# Mutating a minibinder against an Spx/MgsR family regulator

The target is an Spx/MgsR family transcriptional regulator from Sphingomonadales, or possibly one domain of it. The site considered here spans loops and helices and mixes charged, polar and nonpolar side chains.

Target sequence: MLTLHGIPNCDTVKKARTWLAAAGIEARFHDFRKDGVPEALDDWVTALGWEVLLNRAGTSFRALPEAERTGLDAGRALALMRTAPAMIKRPVLCGTSGGGRPVLQVSFKPENWAAALAD

Starting minibinder, 92 residues: SLPGESVGEMNRRLGRILDEVMAAKGPEEILRILKGERLYVILELAEVFDDALAISKEKAKQFLEAVKELFKNDPGNPAAQKLIRIMEELVQ

The predicted pose of the binder on its target:
């Protein structure tokens, strides 16, 4: 089973949901704010690196004091993301494909998602 | 680093506040919703407008107007002033 994580009002999350529906691919939706930041975030950071997961381009990160934006490591990045879910890149597609393959995709990239979900 | 608070409760409250802001009829209503919230909550809510479509641009302008009013007597808050500048560029 696949789970799509994100914030429902974000354009990239809406595009990913539309793409999955058009492809006939079922996925649960996990709202980082209403449903909470998942425990799996630690595993994602271990697998991909905090630099892949932390949204440093967004409004919330850019508005932080300089002291909070510099000298980052996995622990500090995790603390930021758990406190401020908008700092988690979105969407994140995680779980198992229909063919039984493990899936972990960060950001909506249709070509990458099509390849990862090809059974 | 942010003060120690229940992160789970805060995140659920953020989801409810976002719904209220999106449903609000104008900047005065948004101001009432944001009154008493800490700056990091306001920063978190602003993130939605980075991804906003044309409809959200009007809401982004209302949100910015509310934020300006909320911090009008605190010009020395550098994070709030930076947020205002970033959002002013977004809503041009």
């Amino acid at each position: 089973m696949l789970t799509l994580h994100g914030i429902p009002n974000c354009d990239t999350v809406k595009k990913a949901r539309t793409w999955l529906a058009a492809a006939g691919i079922e996925a649960r939706f996990h709202d980082f704010r209403k449903d909470g930041v998942p425990e799996a975030l630690d595993d994602w950071v271990t697998a991909l690196g905090w630099e892949v997961l932390l949204n440093r381009a967004g409004t919330s990160f850019r508005a932080l004091p300089e002291a909070e934006r510099t000298g980052l490591d996995a622990g500090r990045a995790l603390a930021l993301m758990r406190t401020a879910p908008a700092m988690i890149k979105r969407p994140v597609l995680c779980g198992t494909s229909g063919g039984g393959r493990p899936v972990l995709q960060v950001s909506f990239k249709p070509e990458n998602w099509a390849a990862a979900l090809a059974d | 680093s942010l003060p120690g608070e229940s992160v789970g409760e805060m995140n659920r409250r953020l989801g409810r506040i976002l719904d209220e802001v999106m449903a609000a009829k104008g900047p005065e209503e948004i101001l009432r919703i944001l009154k008493g919230e800490r700056l990091y909550v306001i920063l978190e809510l602003a993130e939605v407008f980075d991804d906003a479509l044309a409809i959200s641009k009007e809401k982004a302008k209302q949100f910015l107007e509310a934020v300006k009013e909320l911090f009008k007597n605190d010009p020395g808050n550098p994070a709030a002033q930076k947020l205002i500048r970033i959002m002013e560029e977004l809503v041009q």

Every structure and effect described here comes from computational prediction, not from measurement. Each variant is built on the best design so far and compared with it, and all mutations are in the binder.

## Binder helix 1 and the preceding loop

Variant 1 combines Leu14Gln and Leu18Asn, and the result is a predicted loss. Both mutations replace a hydrophobic side chain on helix 1 with a neutral amide. Neither the starting design nor this variant has a reliable placement on the target, so contacts cannot explain the difference.

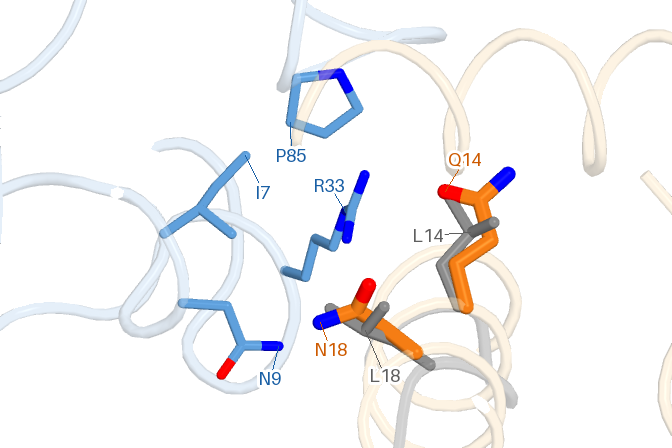
Leu18Asn and Leu14Gln, with old side chains in gray and new ones in orange, beside target Ile7, Asn9, Arg33 and Pro85 in blue. Throughout, dashed lines are the polar contacts of just the one model drawn; some don't hold up in repeat predictions, and the text doesn't count them.

In variant 2, Leu2Ile and Leu18Phe are together predicted to be damaging. The first moves a branch point in a loop side chain, and the second puts an aromatic ring on helix 1. Both positions stay hydrophobic, and the binder's orientation stays uncertain.

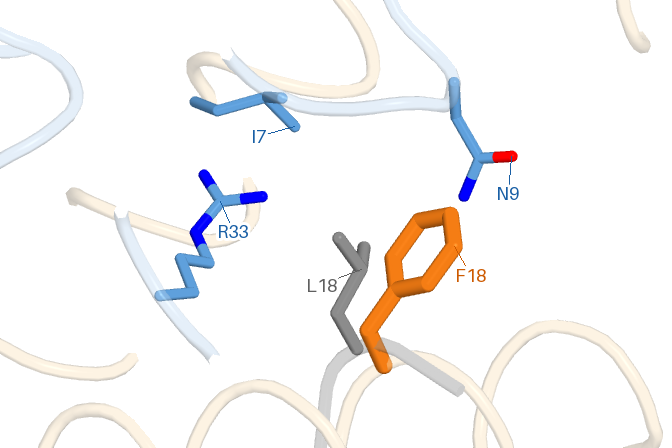
Leu18Phe with target Ile7, Asn9 and Arg33.

## Along binder helices 1, 3 and 5

Glu44Val and Asp50Val, in variant 3, are predicted to destabilize the complex. Helix 3 gives up two carboxylates for valines, which are generally less suited to helices. Either the lost charge or a less stable helix could matter, but there is no dependable docked structure to check against.

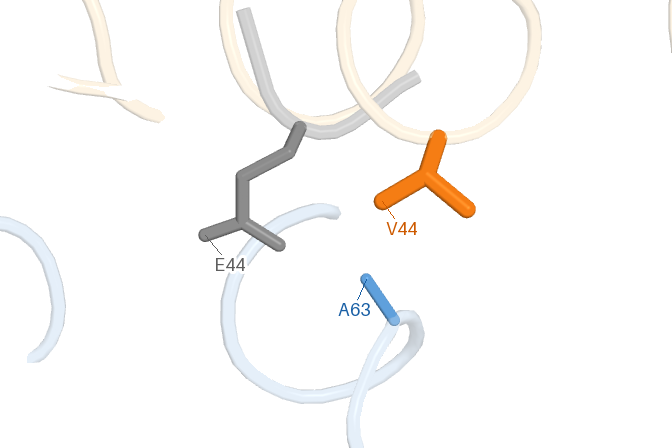
Glu44Val near target Ala63, with the old binder laid onto the new pose.

Variant 4 carries Arg12Gly and Leu43Val and gives a predicted loss. Glycine tends to loosen a helix, here helix 1, while valine shortens a hydrophobic side chain on helix 3. With the binding geometry unresolved, neither change can be tied to a target residue.

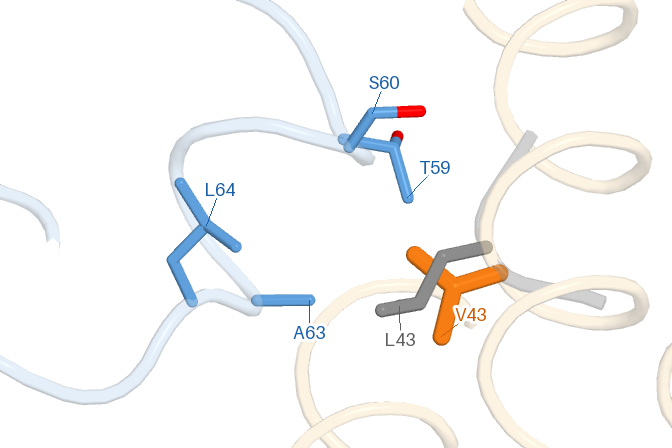
Leu43Val with target Thr59, Ser60, Ala63 and Leu64.

Glu47Met, alone in variant 5, is predicted to be damaging. A flexible nonpolar side chain replaces an acid on helix 3. The effect belongs to this one mutation, though its cause is unclear because the binder has no settled position before or after.

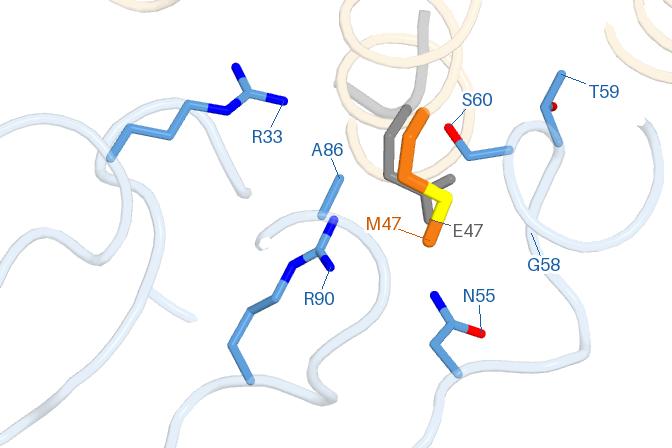
Glu47Met among target Arg33, Thr59, Ser60, Ala86 and Arg90.

Variant 6 pairs Asp19Thr with Leu53Tyr, for a predicted loss. Helix 1 sheds a negative charge and helix 3 takes on a bulky phenol ring. The modelled complex is too uncertain to assign a partner to either.

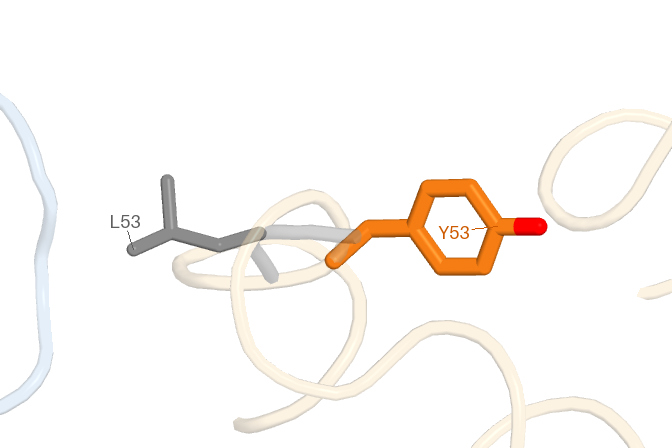
Leu53Tyr with the old binder laid onto the new pose and no target residue close enough to draw.

Val48Thr and Leu90Phe make up variant 7, which is predicted to destabilize the complex. Threonine keeps the shape of valine on helix 3 but swaps a methyl for a hydroxyl, and phenylalanine enlarges a side chain on helix 5. No trustworthy contacts emerge.

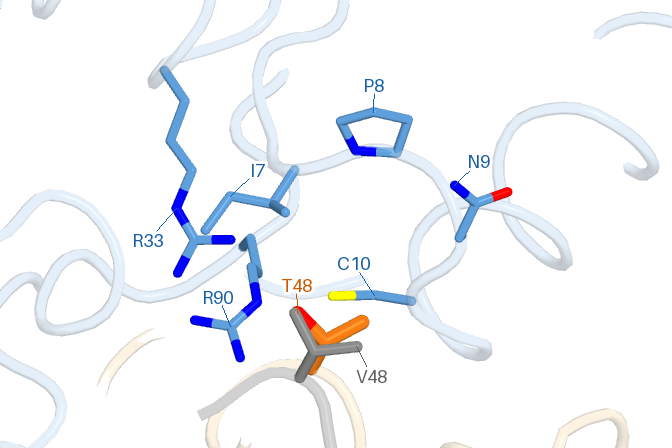
Val48Thr with target Ile7, Pro8, Asn9, Cys10, Arg33 and Arg90.

Variant 8, Asp19Thr with Leu83Ile, is predicted to be damaging. It adds beta-branched residues to helices 1 and 5 and still lacks a defined binding mode. Thr19 appears in two losing variants, but never alone, so its own effect is unknown. The starting design remains the best design so far.

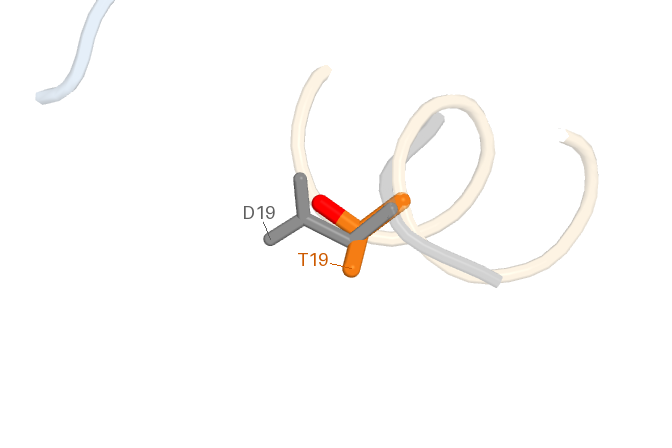
Asp19Thr with the old binder laid onto the new pose and no target residue within drawing range.

Variant 9 combines Leu18Glu and Asp19Asn, and the result is a predicted gain. The binder now takes a well-defined position. Its Glu18 forms a salt bridge with target Arg33, and both rests against and hydrogen bonds to target Asn9. Binder Asn19 also hydrogen bonds to that asparagine.

In effect, the negative charge moves one position along helix 1 onto a longer side chain, which plausibly lets it reach the arginine. The individual contributions are not separated, and both mutations are carried forward.

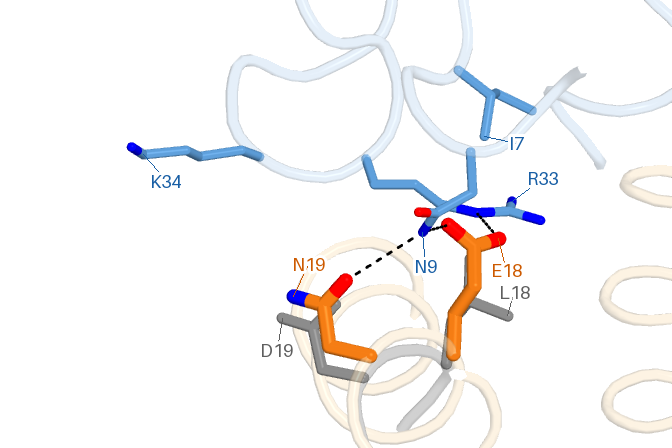
Leu18Glu and Asp19Asn with target Ile7, Asn9, Arg33 and Lys34.

## The middle of binder helix 3, with helix 5

Asp50Leu, in variant 10, is predicted to be tolerated, with about the same outcome as the best design so far. Binder Asp50 only grazes target Asn55, Gly58 and Thr59, and leucine finds no lasting partner. Packing is also lost between binder Glu18 and target Asn9, and between binder Asp51 and target Thr12. Position 50 seems to contribute little in this arrangement, and the aspartate stays.

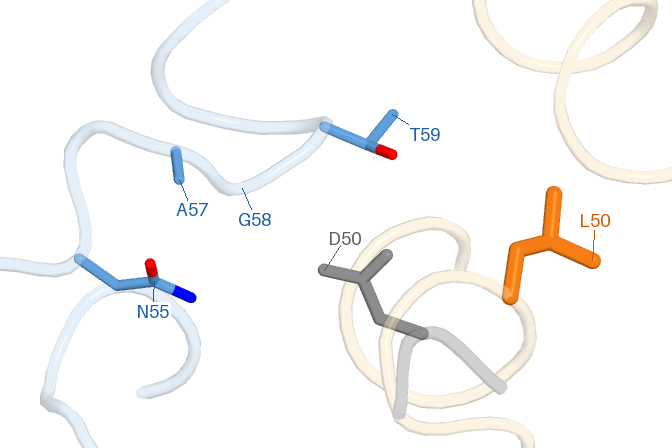
Asp50Leu with target Asn55, Ala57, Gly58 and Thr59.

Variant 11 carries Val48Arg and Ala79Leu and gives a large predicted loss. Beforehand, binder Val48 sits against target Asn9 and Cys10, while binder Ala79 has no consistent contact. Afterward, the binder cannot be placed reliably. A long cation probably fits poorly where a compact valine meets this loop, especially with target Arg33 nearby, although Leu79 may share the blame.

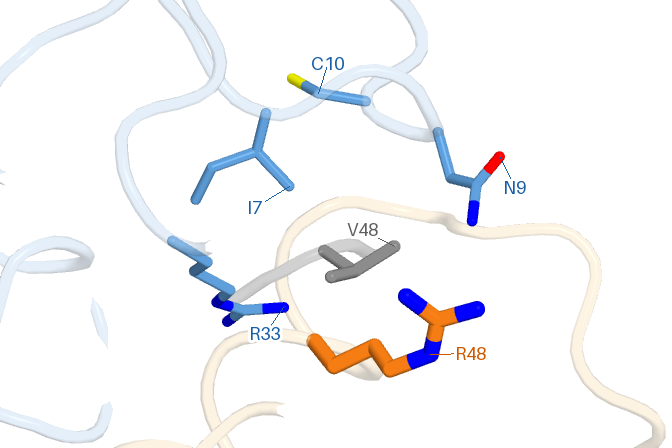
Val48Arg with target Ile7, Asn9, Cys10 and Arg33.

In variant 12, Leu45Phe and Asp50Glu are predicted to destabilize the complex severely. Binder Leu45 has no persistent target partner and Asp50 only brushes the surface, yet the defined binding mode disappears. The contacts do not explain so large an effect. The ring might disturb the binder's own packing, or the longer acid might sit badly beside target Gly58 and Thr59.

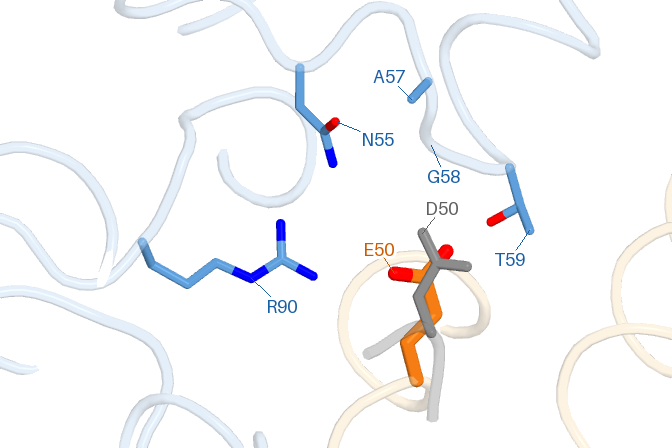
Asp50Glu near target Asn55, Gly58, Thr59 and Arg90, with the variant laid onto the earlier design's pose.

Glu47Met and Ile86Leu, in variant 13, are predicted to be advantageous. Binder Glu47 lies against target Gly58, Thr59, Ser60 and Ala86 and hydrogen bonds to Ser60. Methionine gives up that bonding and nestles against target Ser60, Ala86 and Met87, keeping the hydrogen bond from its own backbone to target Arg90. On helix 5, binder Leu86 retains the isoleucine's contacts with target Thr59 and Arg62 and adds Ala63.

Elsewhere, binder Asp50 now touches target Gly58 and hydrogen bonds to Thr59, while binder Leu14 loses its packing against target Arg33. Methionine seems suited to the nonpolar patch it reaches. However, Glu47Met alone is a predicted loss in variant 5, so either its value depends on the surrounding design or Leu86 supplies the benefit. Both mutations are kept.

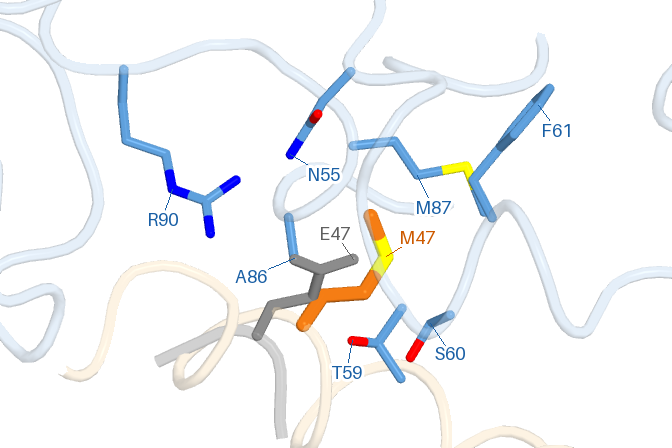
Glu47Met with target Thr59, Ser60, Ala86, Met87 and Arg90.

## Binder helices 1 and 3 around target Arg33

Leu14Lys, alone in variant 14, is predicted to stabilize the complex. Where leucine only skims target Arg33, lysine hydrogen bonds to the backbone of target Thr83. Its long chain and terminal amine likely provide the reach and the donor that a backbone carbonyl needs.

Binder Met10 also settles against target Thr83, and binder Asn11 trades packing against target Arg33 for a hydrogen bond to the backbone of target Arg82. Farther away, binder Lys82 meets target Arg62. Lys14 joins the best design so far.

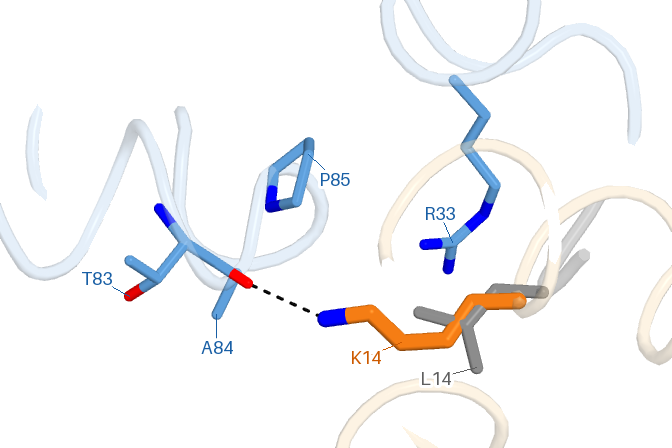
Leu14Lys with target Arg33, Thr83, Ala84 and Pro85.

Variant 15 pairs Lys14Tyr with Gly15Ser, for a predicted loss. Tyrosine drops the bond to target Thr83 and makes only glancing contact with target Arg33. Serine, like the glycine before it, hardly reaches that arginine, and it just brushes target Lys34.

Binder Val7 and Met10 leave target Thr83, and binder Asn11 returns from target Arg82 to Arg33. New hydrogen bonds, from the backbone of binder Glu44 to target Arg33 and from binder Asp51 to target Thr12, apparently do not compensate. This suggests that lysine helps hold helix 1 in place here, though the serine's effect is not isolated. Neither mutation is kept.

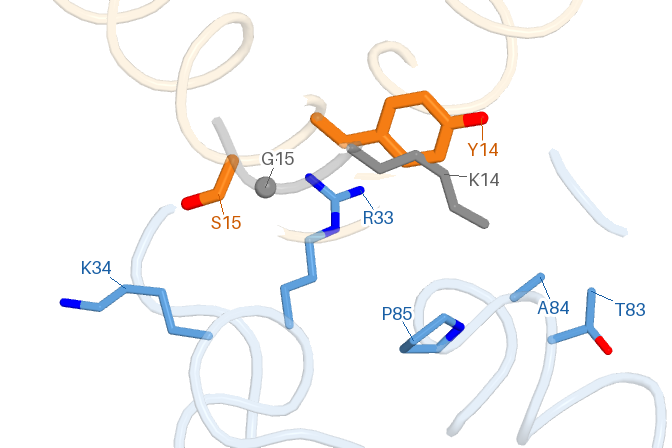
Lys14Tyr and Gly15Ser with target Arg33, Lys34, Thr83, Ala84 and Pro85.

Leu45Met and Val48Ala, in variant 16, are predicted to be highly damaging. In the best design so far, binder Leu45 is at the fringe of target Arg33, and binder Val48 rests on target Asn9 and Cys10. The variant has no credible docking. Alanine may be too small to preserve the valine's packing. Threonine, arginine and alanine at position 48 all accompany predicted losses, though always with a second mutation.

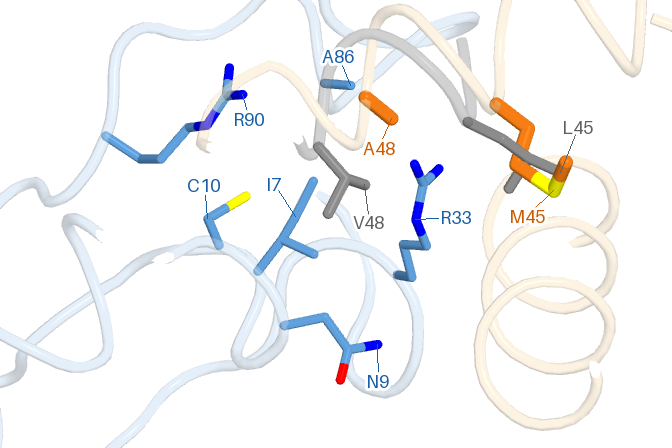
Val48Ala and Leu45Met near target Ile7, Asn9, Cys10 and Arg33, with the variant laid onto the earlier design's pose.

Variant 17 combines Glu18Tyr and Ile55Asn, and the result is a large predicted loss. Binder Glu18 provides the salt bridge to target Arg33 and a hydrogen bond to Asn9, and lies against both. Binder Ile55 leans on target Asp11 and Lys14, with its backbone bonded to that aspartate. With both replaced, the binder's position becomes uncertain. Tyrosine cannot supply the charge and asparagine offers less nonpolar surface, so either could be responsible.

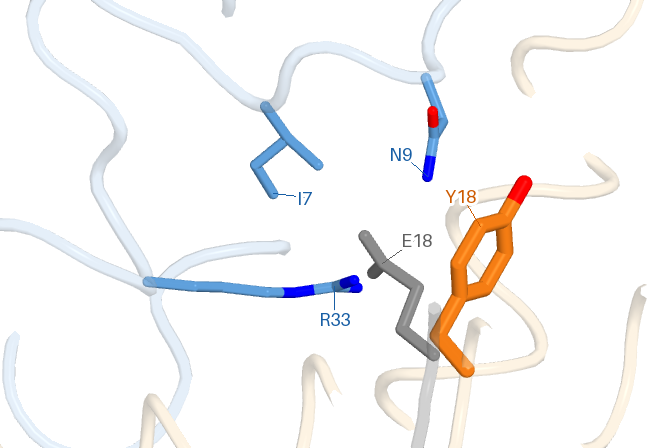
Glu18Tyr with target Ile7, Asn9 and Arg33.

## Binder helix 3 and its surroundings

In variant 18, Val41Asp and Ala79Lys are together predicted to be advantageous. Binder position 41, in a loop, has no regular target contact as either residue. Binder Ala79 grazes target Ala63, and lysine holds no stable contact in its place.

The binder as a whole shifts, however. Its Leu43 now lies against target Ser60 and Ala84, and the backbone of its Ala46 hydrogen bonds to target Thr59. Binder Val7 and Met10 release target Thr83, and binder Asn11 loses its bond to target Arg82. The new charges may act indirectly, favoring an arrangement that relies more on helix 3, but their own contacts do not show how. Both are carried forward.

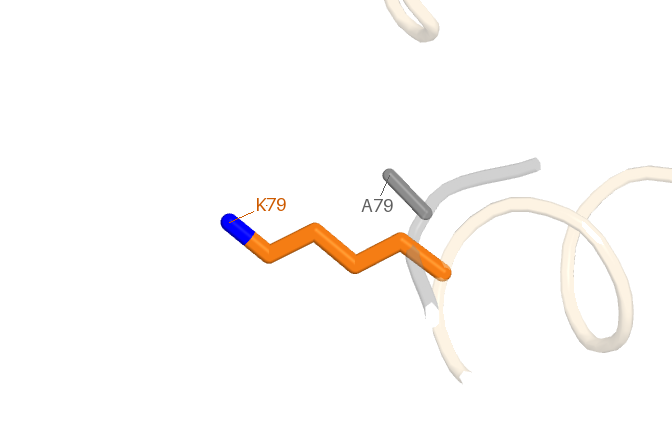
Ala79Lys with the old binder laid onto the new pose and no target residue near enough to show.

Asn11Asp and Asp51Pro, in variant 19, are predicted to destabilize the complex greatly. Binder Asn11 only skirts the target loop from Arg33 to Gly36, whereas binder Asp51 touches target Ile7 and forms a salt bridge with target Arg90. The variant has no clear binding mode. Proline removes that charge and a backbone hydrogen bond donor within helix 3, making it the likelier cause, although a new acid near target Asp35 could also hurt.

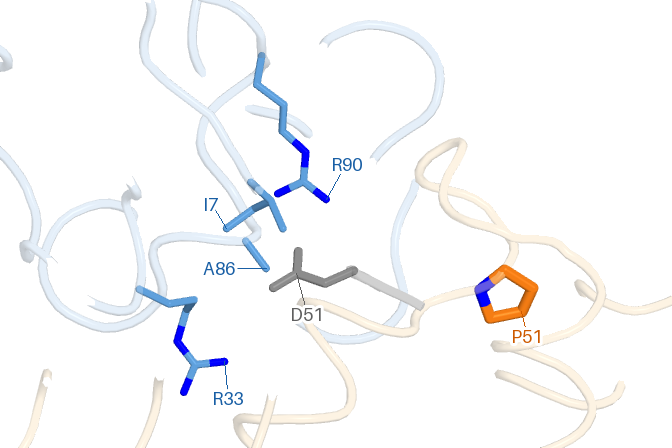
Asp51Pro near target Ile7, Arg33, Ala86 and Arg90, with the variant laid onto the earlier design's pose.

## The whole interface

Variant 18 is the best design overall, with a large predicted gain over the start and a confidently modelled interface. It carries Leu14Lys, Leu18Glu, Asp19Asn, Val41Asp, Glu47Met, Ala79Lys and Ile86Leu.

Final sequence: SLPGESVGEMNRRKGRIENEVMAAKGPEEILRILKGERLYDILELAMVFDDALAISKEKAKQFLEAVKELFKNDPGNPKAQKLIRLMEELVQ

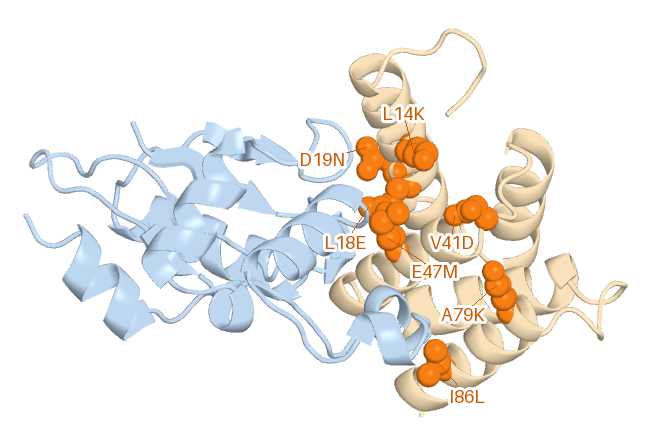
The final complex, with the target in pale blue, the binder in pale orange and side chains that differ from the start as orange spheres.

The predictions favor a binder that meets the target's arginines with acids. Binder Glu18 and Glu44 pair with target Arg33, binder Asp51 with target Arg90, and binder Glu89 with target Arg62. Binder Lys82 touches target Ala63 but sits near the like charge of target Arg69, a possible liability that no variant tests.

Helix 3 carries most of the modelled interface, largely through nonpolar side chains. Binder Leu43 and Met47 cover target Ser60, Ala84 and Ala86, binder Phe49 meets target Thr59, and binder Ile55 meets target Asn9. The binder's small Ala46 and Ala54 hydrogen bond through their backbones to target Thr59 and Asp11, respectively. Binder Asp50, replaceable in an earlier arrangement, now hydrogen bonds to the side chains and backbone of target Thr59 and Ser60, which suggests a preference for a short acceptor. On helix 5, binder Leu86 and Leu90 add aliphatic packing over target Gly58, Arg62 and Ala63.

The predictions also favor keeping binder Lys14, Asn19 and Val48, although their earlier contacts are not among the final ones, along with the Asp41 and Lys79 pair. They disfavor aromatic residues at binder positions 14 and 18, a much larger or smaller residue at 48, replacement of Leu45, a polar residue at 55 and proline at 51. Each of these cautions comes from paired mutations, so it is firmest for the combination tested.